Student: The target is an antibiotic biosynthesis monooxygenase from Cyanobacteriota: MNDSLLTIVARIKAKPGMEDRMRQDLLGLLATTRAESGCITFDLLKDINEPTVFVLYENWKDRAALDAHFEQPYVKQVLQAYEETLAEPIEVLSLRKIEPS

The starting design is a 93-residue minibinder: GKLSLDEFIEEAKEKLLEEVRENGSVSKESFRYYFELLIDYVKDSPELRRLLEKQFEKVMRRSEDGIEFHMVMYFFVNVKRSVREDRERRRRQ

Predicted starting complex, target first:
């Protein structure tokens, strides 16, 4: 049981016409992020009905692992690209898995 | 001295991230302090000011004891995007 496990859901909406660039930027994170020692899950999802909407579904061992992730140069590059590609502010949920007793 | 808006945004971000590195999170007091300085830079754009205030209040509501690293990073991504959009809107006038 990983009671300290941190789940992140980030909803990222691209400007119309920026979907392919956003997809490429986010896909570029997958291999390197999944190789980080503190990363348990890092999945890129697409909204079935909204072609501009992407979701990152993430599980991290703890807060320190997530912080280390945001220090990475490849993450900082994607965050900088959002200045041009985002249609609206990113929405982020920090979550804890609920398990049966 | 007088930093440009863009220079101030980067300086504020870096100072807040250093506080996260030292203390584990940014205090709400520190986050509000830098936000109030930011708002002074944009007082001549009521629409941008209102948008930034909304974004700030969202972060404050979601933070119980302090603001985490990723929340600081996303806040400043959202600030930079909002400033860029405001500048583009003004150019079209």
């Amino acid at each position: 049981m990983n009671d300290s496990l941190l789940t992140i859901v980030a909803r990222i909406k691209a400007k119309p016409g920026m979907e392919d660039r956003m997809r490429q930027d986010l896909l570029g994170l997958l291999a390197t992020t999944r190789a980080e020692s503190g990363c348990i899950t890092f999945d890129l999802l697409k909204d079935i009905n909204e072609p501009t909407v992407f979701v990152l579904y993430e599980n991290w061992k703890d807060r320190a692992a997530l912080d280390a992730h945001f220090e990475q140069p490849y993450v900082k590059q994607v965050l900088q690209a959002y200045e041009e590609t985002l249609a609206e502010p990113i929405e982020v949920l920090s979550l804890r898995k609920i398990e049966p007793s | 001295g007088k930093l440009s808006l863009d220079e101030f945004i980067e300086e504020a971000k870096e100072k807040l991230l250093e506080e996260v590195r030292e203390n584990g999170s940014v205090s709400k007091e520190s986050f509000r302090y830098y936000f109030e300085l930011l708002i002074d830079y944009v007082k001549d754009s009521p629409e941008l000011r209102r948008l930034l205030e909304k974004q700030f209040e969202k972060v404050m509501r979601r933070s119980e004891d302090g603001i985490e690293f990723h929340m600081v990073m996303y806040f400043f991504v959202n600030v930079k995007r909002s400033v860029r959009e405001d500048r583009e809107r003004r150019r079209r006038q």

Where do they meet?

Tutor: All structures and binding effects here are computed, not observed. The binder's fourth helix lies across a hydrophobic patch formed by target Phe70, Leu79, Tyr82, Ile90 and Val92. Target Arg63, Asp67 and Glu71 border one end, and the target loop from Leu86 to Ile90 lines the other.

Student: How does Phe69Val+Arg81Met+Glu85Ile fare against the starting design?

Tutor: It is predicted to fare about equally, so the start stays. Along the fourth helix, Val69 keeps target Asp67 but loses Phe70 and Glu71. Met81 trades hydrogen bonds to the target loop's backbone for packing against Pro89, and Ile85 gives up a salt bridge to target Lys15. Gains and losses may cancel.

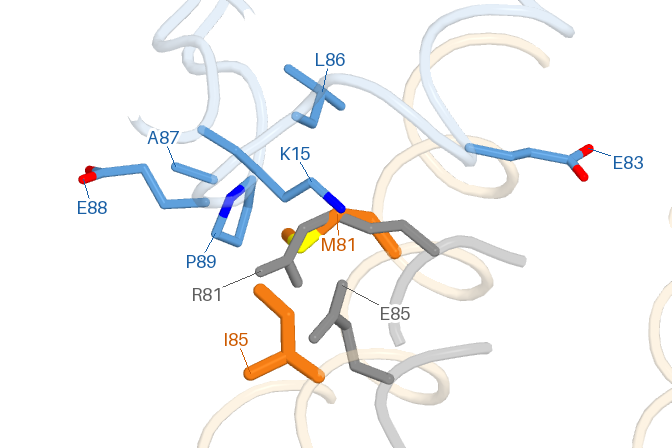
Arg81Met and Glu85Ile near target Lys15, Leu86 and Pro89, with old side chains gray, new ones orange and target residues blue. Only one of the repeated predictions is pictured each time, with dashes for its possible hydrogen bonds; only those that persist from model to model count as bonds in the text.

Student: What does His70Tyr+Tyr74Met+Arg84Asp do to recognition of the target?

Tutor: Predicted recognition suffers greatly. Tyr70 keeps the histidine's contacts, but Met74 and the binder's neighbouring Met73 both lose target Leu79. Asp84 leaves target Glu84 and puts a negative charge near Glu83. Thinner packing and repulsion could both contribute.

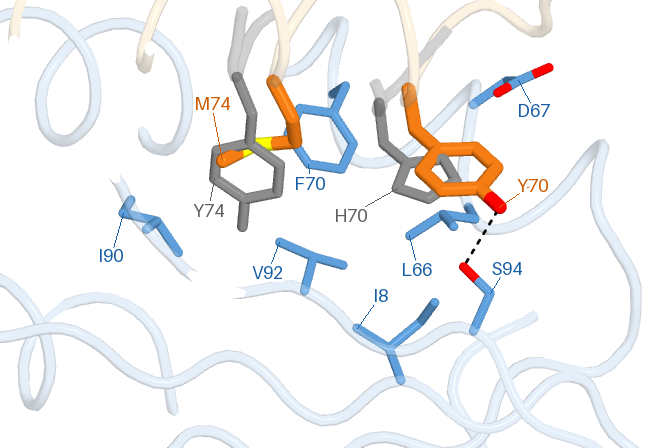
His70Tyr and Tyr74Met beside target Leu66, Phe70, Ile90 and Val92.

Student: Is Phe69Ile+Tyr74Ile+Lys80Arg expected to increase affinity?

Tutor: No, a decrease is expected. Arg80 preserves the salt bridge to target Glu83, but Ile69 no longer reaches target Phe70, nor Ile74 target Leu79. Removing both aromatic rings may leave the patch less well covered in this mutant.

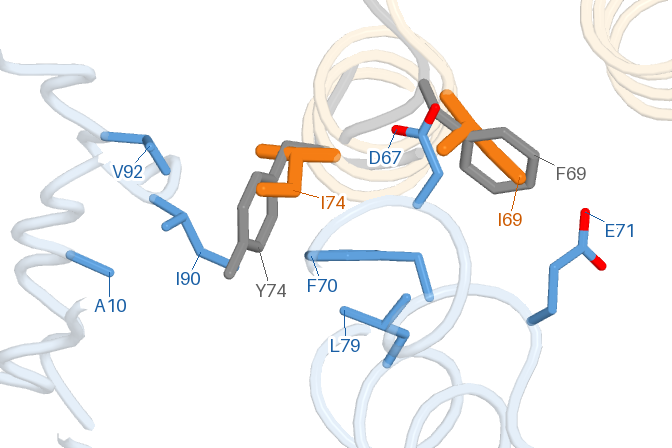
Tyr74Ile and Phe69Ile with target Asp67, Phe70 and Leu79.

Student: With Met73Val+Val77Met+Lys80Glu, would binding suffer?

Tutor: Yes, modelled binding would suffer. Met77 reaches target Ile90, but the shorter Val73 loses target Leu79. Glu80 reverses a charge and breaks the salt bridge to target Glu83, while binder Asn78 loses its hydrogen bond to the target backbone.

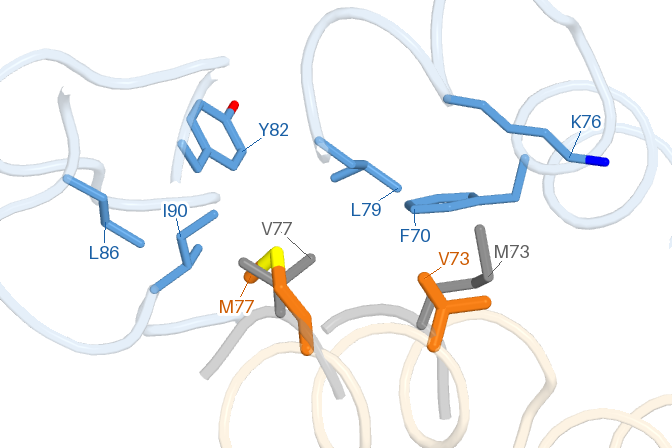
Val77Met and Met73Val facing target Phe70, Leu79, Tyr82 and Ile90.

Student: How does Glu68Ala+Phe69Thr+Tyr74Glu compare with the best design so far?

Tutor: It is predicted to fare far worse than the start, which still leads. Ala68 cannot form the salt bridge to target Arg63, and Thr69 loses target Phe70 and Glu71. Glu74 lets go of target Leu79, Ile90 and Val92. A charge in that hydrophobic patch is probably costly, though this mutant doesn't isolate it.

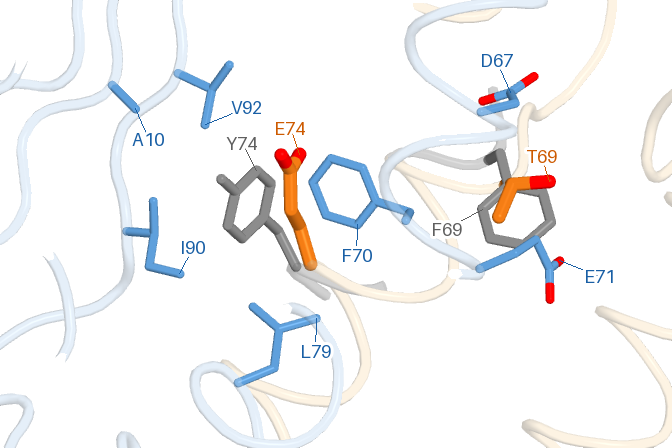
Tyr74Glu and Phe69Thr near target Asp67, Phe70, Ile90 and Val92.

Student: How does Lys2Arg+Ser25Pro+Val77Leu affect recognition?

Tutor: Predicted recognition improves, making this the best design so far. In the binder's loops, position 2 still makes no lasting contact, while Pro25 newly rests against target Arg63. Leu77 keeps target Tyr82 and shifts from Leu79 to Glu83. The new packing may outweigh the polar contacts lost by binder Glu68, His70 and Asn78.

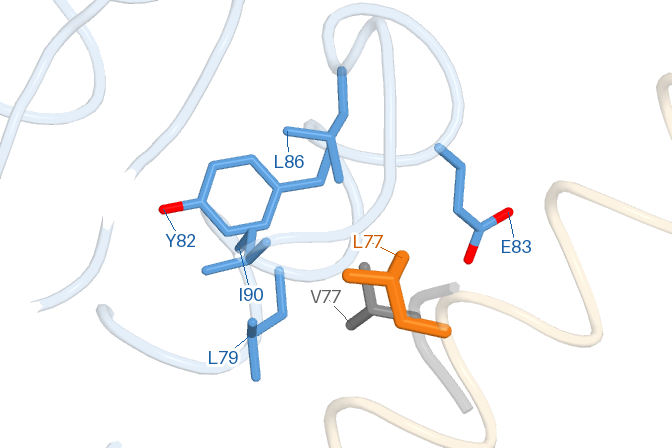
Val77Leu beside target Leu79, Tyr82 and Glu83.

Student: How does Met73Tyr+Tyr74Leu+Leu77Phe fare against that design?

Tutor: It is predicted to fare far worse, so these changes are dropped. Tyr73 keeps methionine's partners, target Phe70 and Leu79, but Leu74 loses target Leu79 and Ile90. Phe77 stays against target Tyr82 and swaps Glu83 for Leu79, while the salt bridge to target Glu83 passes from binder Lys80 to binder Arg84. Leucine may fill the patch poorly at position 74, or the two new rings may crowd the helix face, but the contacts don't single out a cause.

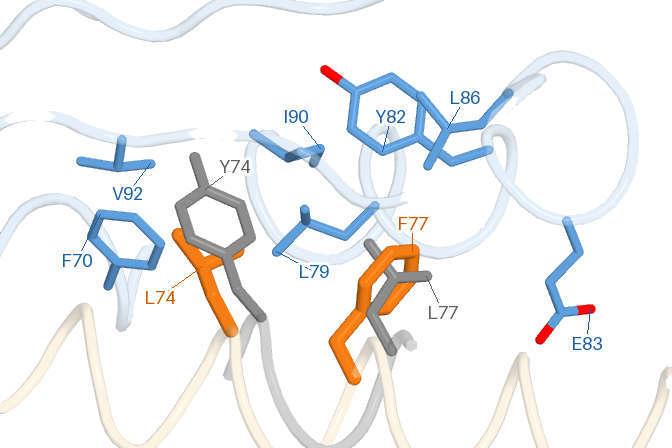
Tyr74Leu and Leu77Phe facing target Phe70, Leu79, Tyr82 and Ile90.

Student: On the best design so far, should Glu68Ala+Arg81Val+Glu85Met raise affinity?

Tutor: Yes, an increase is expected, and these changes carry forward. Val81 gives up arginine's hydrogen bonds but sits against target Leu86, Glu88 and Pro89. Met85 also meets target Glu88 and Pro89, where glutamate had no stable contact, while Ala68 only grazes target Arg63. The target loop seems to suit nonpolar partners, which can cover its proline ring.

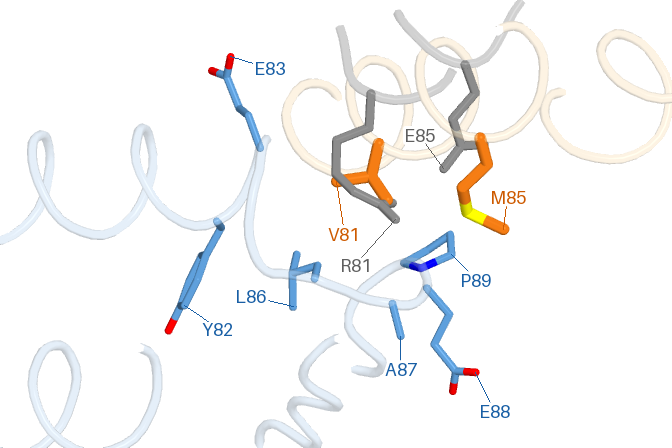
Arg81Val and Glu85Met along target Leu86, Glu88 and Pro89.

Student: Would adding Phe69Asn+Val81Ala+Met85Leu hurt binding?

Tutor: Yes, predicted binding would suffer badly. Asn69 retains only target Asp67, losing Phe70 and Glu71. Ala81 and Leu85 merely brush the target loop that valine and methionine cover, suggesting that reach and shape matter as well as hydrophobicity.

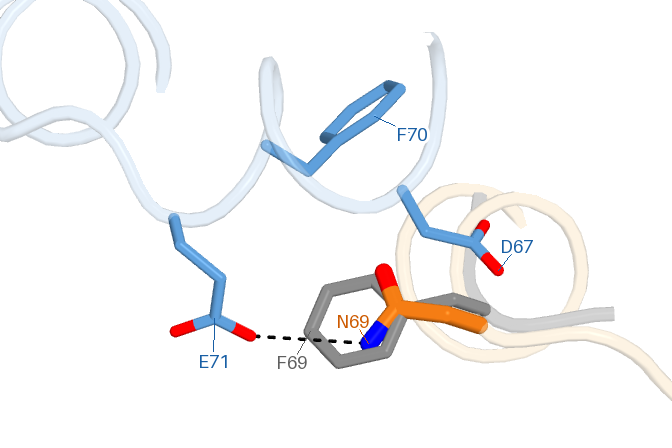
Phe69Asn with target Asp67, Phe70 and Glu71.

Student: How does Arg21Lys+His70Glu+Glu88Met fare?

Tutor: Worse, by prediction. Lys21, in the first helix, keeps the salt bridge to target Glu71. Glu70 gains one to target Arg63, but loses Leu66 and Ser94 and sits near the like-charged Asp67. Replacing the binder's Glu88 also removes a salt bridge to target Lys15.

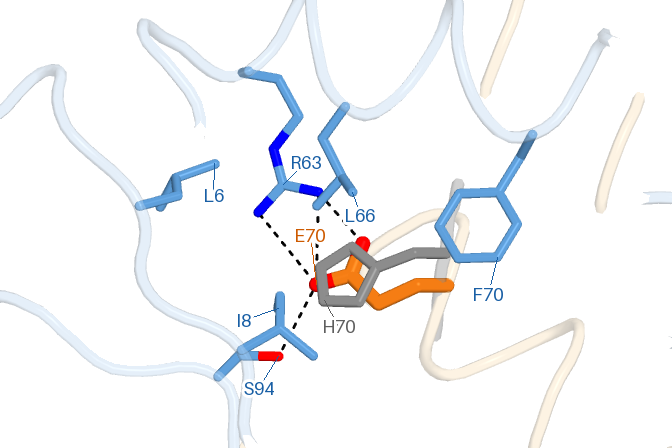
His70Glu among target Arg63, Leu66, Phe70 and Ser94.

Student: What is the effect of Ser30Thr+Phe69Val+Leu77Ala on recognition?

Tutor: Modelled recognition looks essentially the same, and the changes are not kept. Position 30, in the second helix, stays off the interface. Val69 loses target Phe70, but it and binder His70 gain hydrogen bonds to target Asp67. These may offset Ala77's loss of target Tyr82, Leu86 and Ile90.

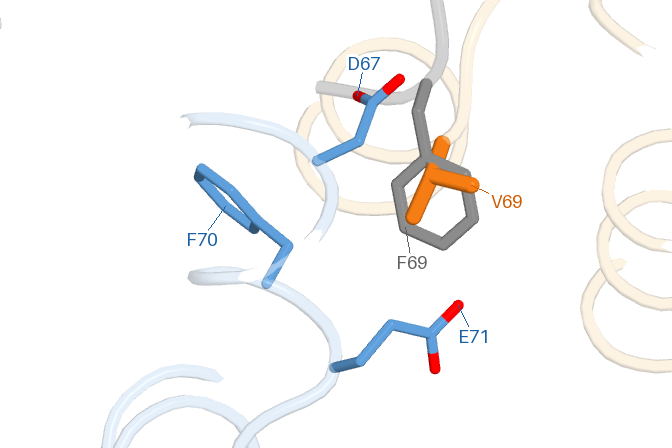
Phe69Val next to target Asp67, Phe70 and Glu71.

Student: Is Pro25Trp+His70Lys+Glu88Tyr expected to increase affinity?

Tutor: No, a large decrease is expected. Trp25 loses proline's contact with target Arg63, and Tyr88 loses the salt bridge to target Lys15. Lys70 keeps histidine's partners and adds target Ile8. Burying its charge may be costly, but the contacts alone don't explain so large a drop.

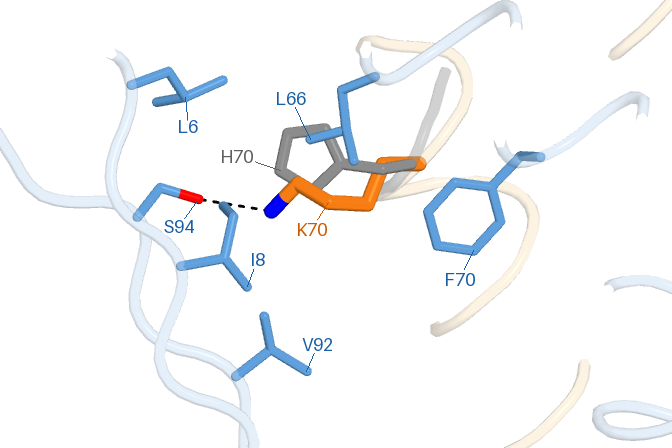
His70Lys among target Ile8, Leu66, Phe70 and Ser94.

Student: If Phe69Ile+Met73Tyr+Tyr74Ile were made, would binding suffer?

Tutor: No, predicted binding would improve, giving a new best design so far. Where Met73 touches only target Phe70, Tyr73 also reaches Leu79 and hydrogen-bonds to Glu71. Ile74 keeps target Phe70, Ile90 and Val92. Ile69 loses target Phe70, but it and binder His70 gain hydrogen bonds to target Asp67. Each of these changes appears in an earlier mutant predicted to be worse, so context matters. Perhaps Tyr73 supplies the coverage the two isoleucines lack.

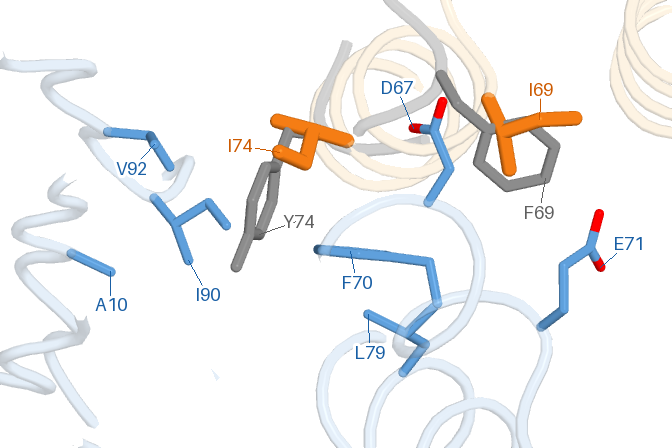
Tyr74Ile and Phe69Ile facing target Asp67, Phe70, Ile90 and Val92.

Student: How does Ile69Leu+Leu77Val+Val81Arg fare against that design?

Tutor: It is predicted to fare worse. Leu69 loses the backbone hydrogen bond to target Asp67, and Val77 exchanges target Leu86 and Ile90 for Leu79. Arg81 hydrogen-bonds to the target backbone but brings positive charge near target Lys15, which may undo that benefit.

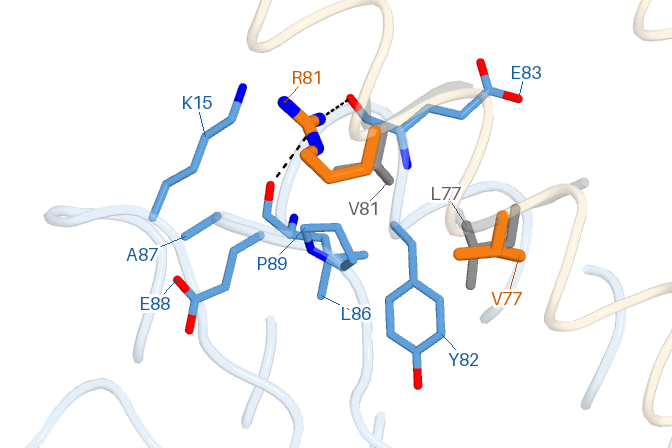
Val81Arg and Leu77Val near target Lys15, Tyr82, Leu86 and Ile90.

Student: What does Arg62Glu+Ala68Ser+Phe76Val do to recognition?

Tutor: Computed recognition is essentially unchanged, so the best design so far stands. Glu62, in the third helix, loses a hydrogen bond to target Val92's backbone, but binder Lys58 forms one instead, possibly compensating. Ser68 adds a hydrogen bond to target Asp67, and position 76 makes no lasting contact either way.

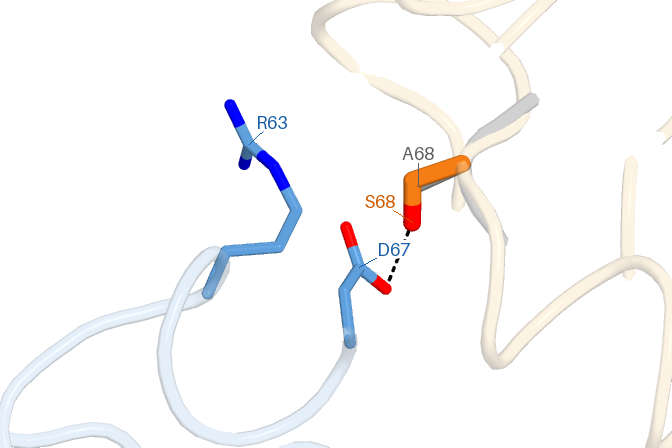
Ala68Ser beside target Arg63 and Asp67.

Student: Should Tyr73Trp+Asn78Ile+Val81Leu increase affinity?

Tutor: No, a large decrease is expected. This mutant cannot be placed reliably on the target, so its contacts are unknown. Ile78 cannot make asparagine's side-chain hydrogen bond to target Ile90, and the bulkier Trp73 and Leu81 may fit poorly, but the cause is uncertain.

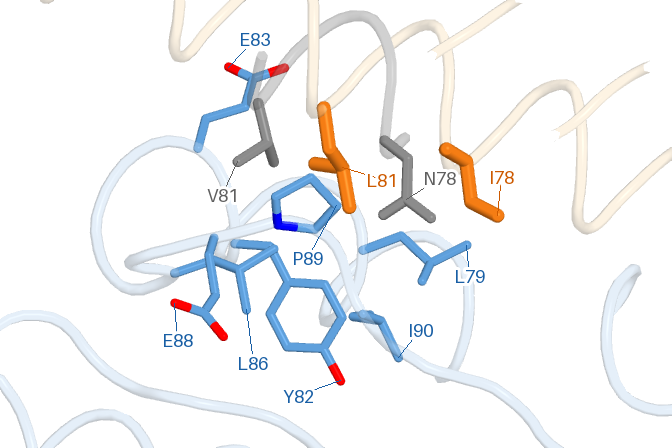
Val81Leu and Asn78Ile with target Leu86, Pro89 and Ile90.

Student: Which design is best overall?

Tutor: The one combining Lys2Arg+Ser25Pro+Val77Leu, Glu68Ala+Arg81Val+Glu85Met and Phe69Ile+Met73Tyr+Tyr74Ile. It is predicted to bind far better than the start, with a confidently modelled interface.

Its sequence is: GRLSLDEFIEEAKEKLLEEVRENGPVSKESFRYYFELLIDYVKDSPELRRLLEKQFEKVMRRSEDGIAIHMVYIFFLNVKVSVRMDRERRRRQ

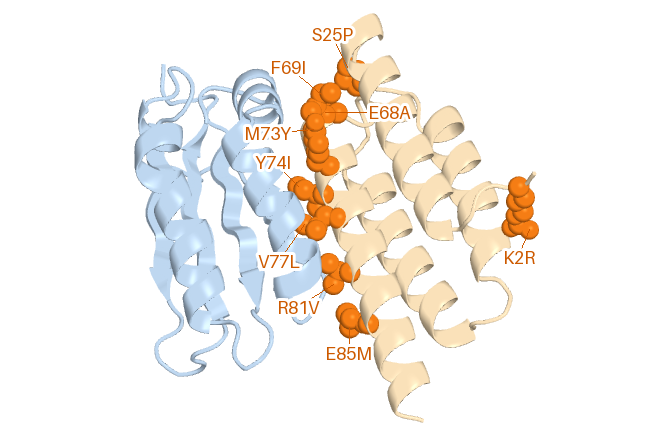
The whole final complex, with the target pale blue, the binder pale orange and side chains that differ from the start as orange spheres.

Student: What does this target want from a binder?

Tutor: The predictions favor a helix with a continuous hydrophobic face, though grouped changes leave each residue's share uncertain. On the binder, that means Tyr73 and Ile74 over target Phe70, Leu77 against target Tyr82, and Val81 and Met85 along the target's Pro89 loop. Binder position 69 accepts phenylalanine, valine or isoleucine, depending on its neighbours.

Around that face, they favor matched polar partners: binder His70 with target Asp67, Asn78 with the backbone of target Ile90, Lys80 with target Glu83, and binder Glu88 with target Lys15. They disfavor mutants that put a charge at binder position 70 or 74, place acids facing target Glu83, or pull the binder's side chains away from the target loop.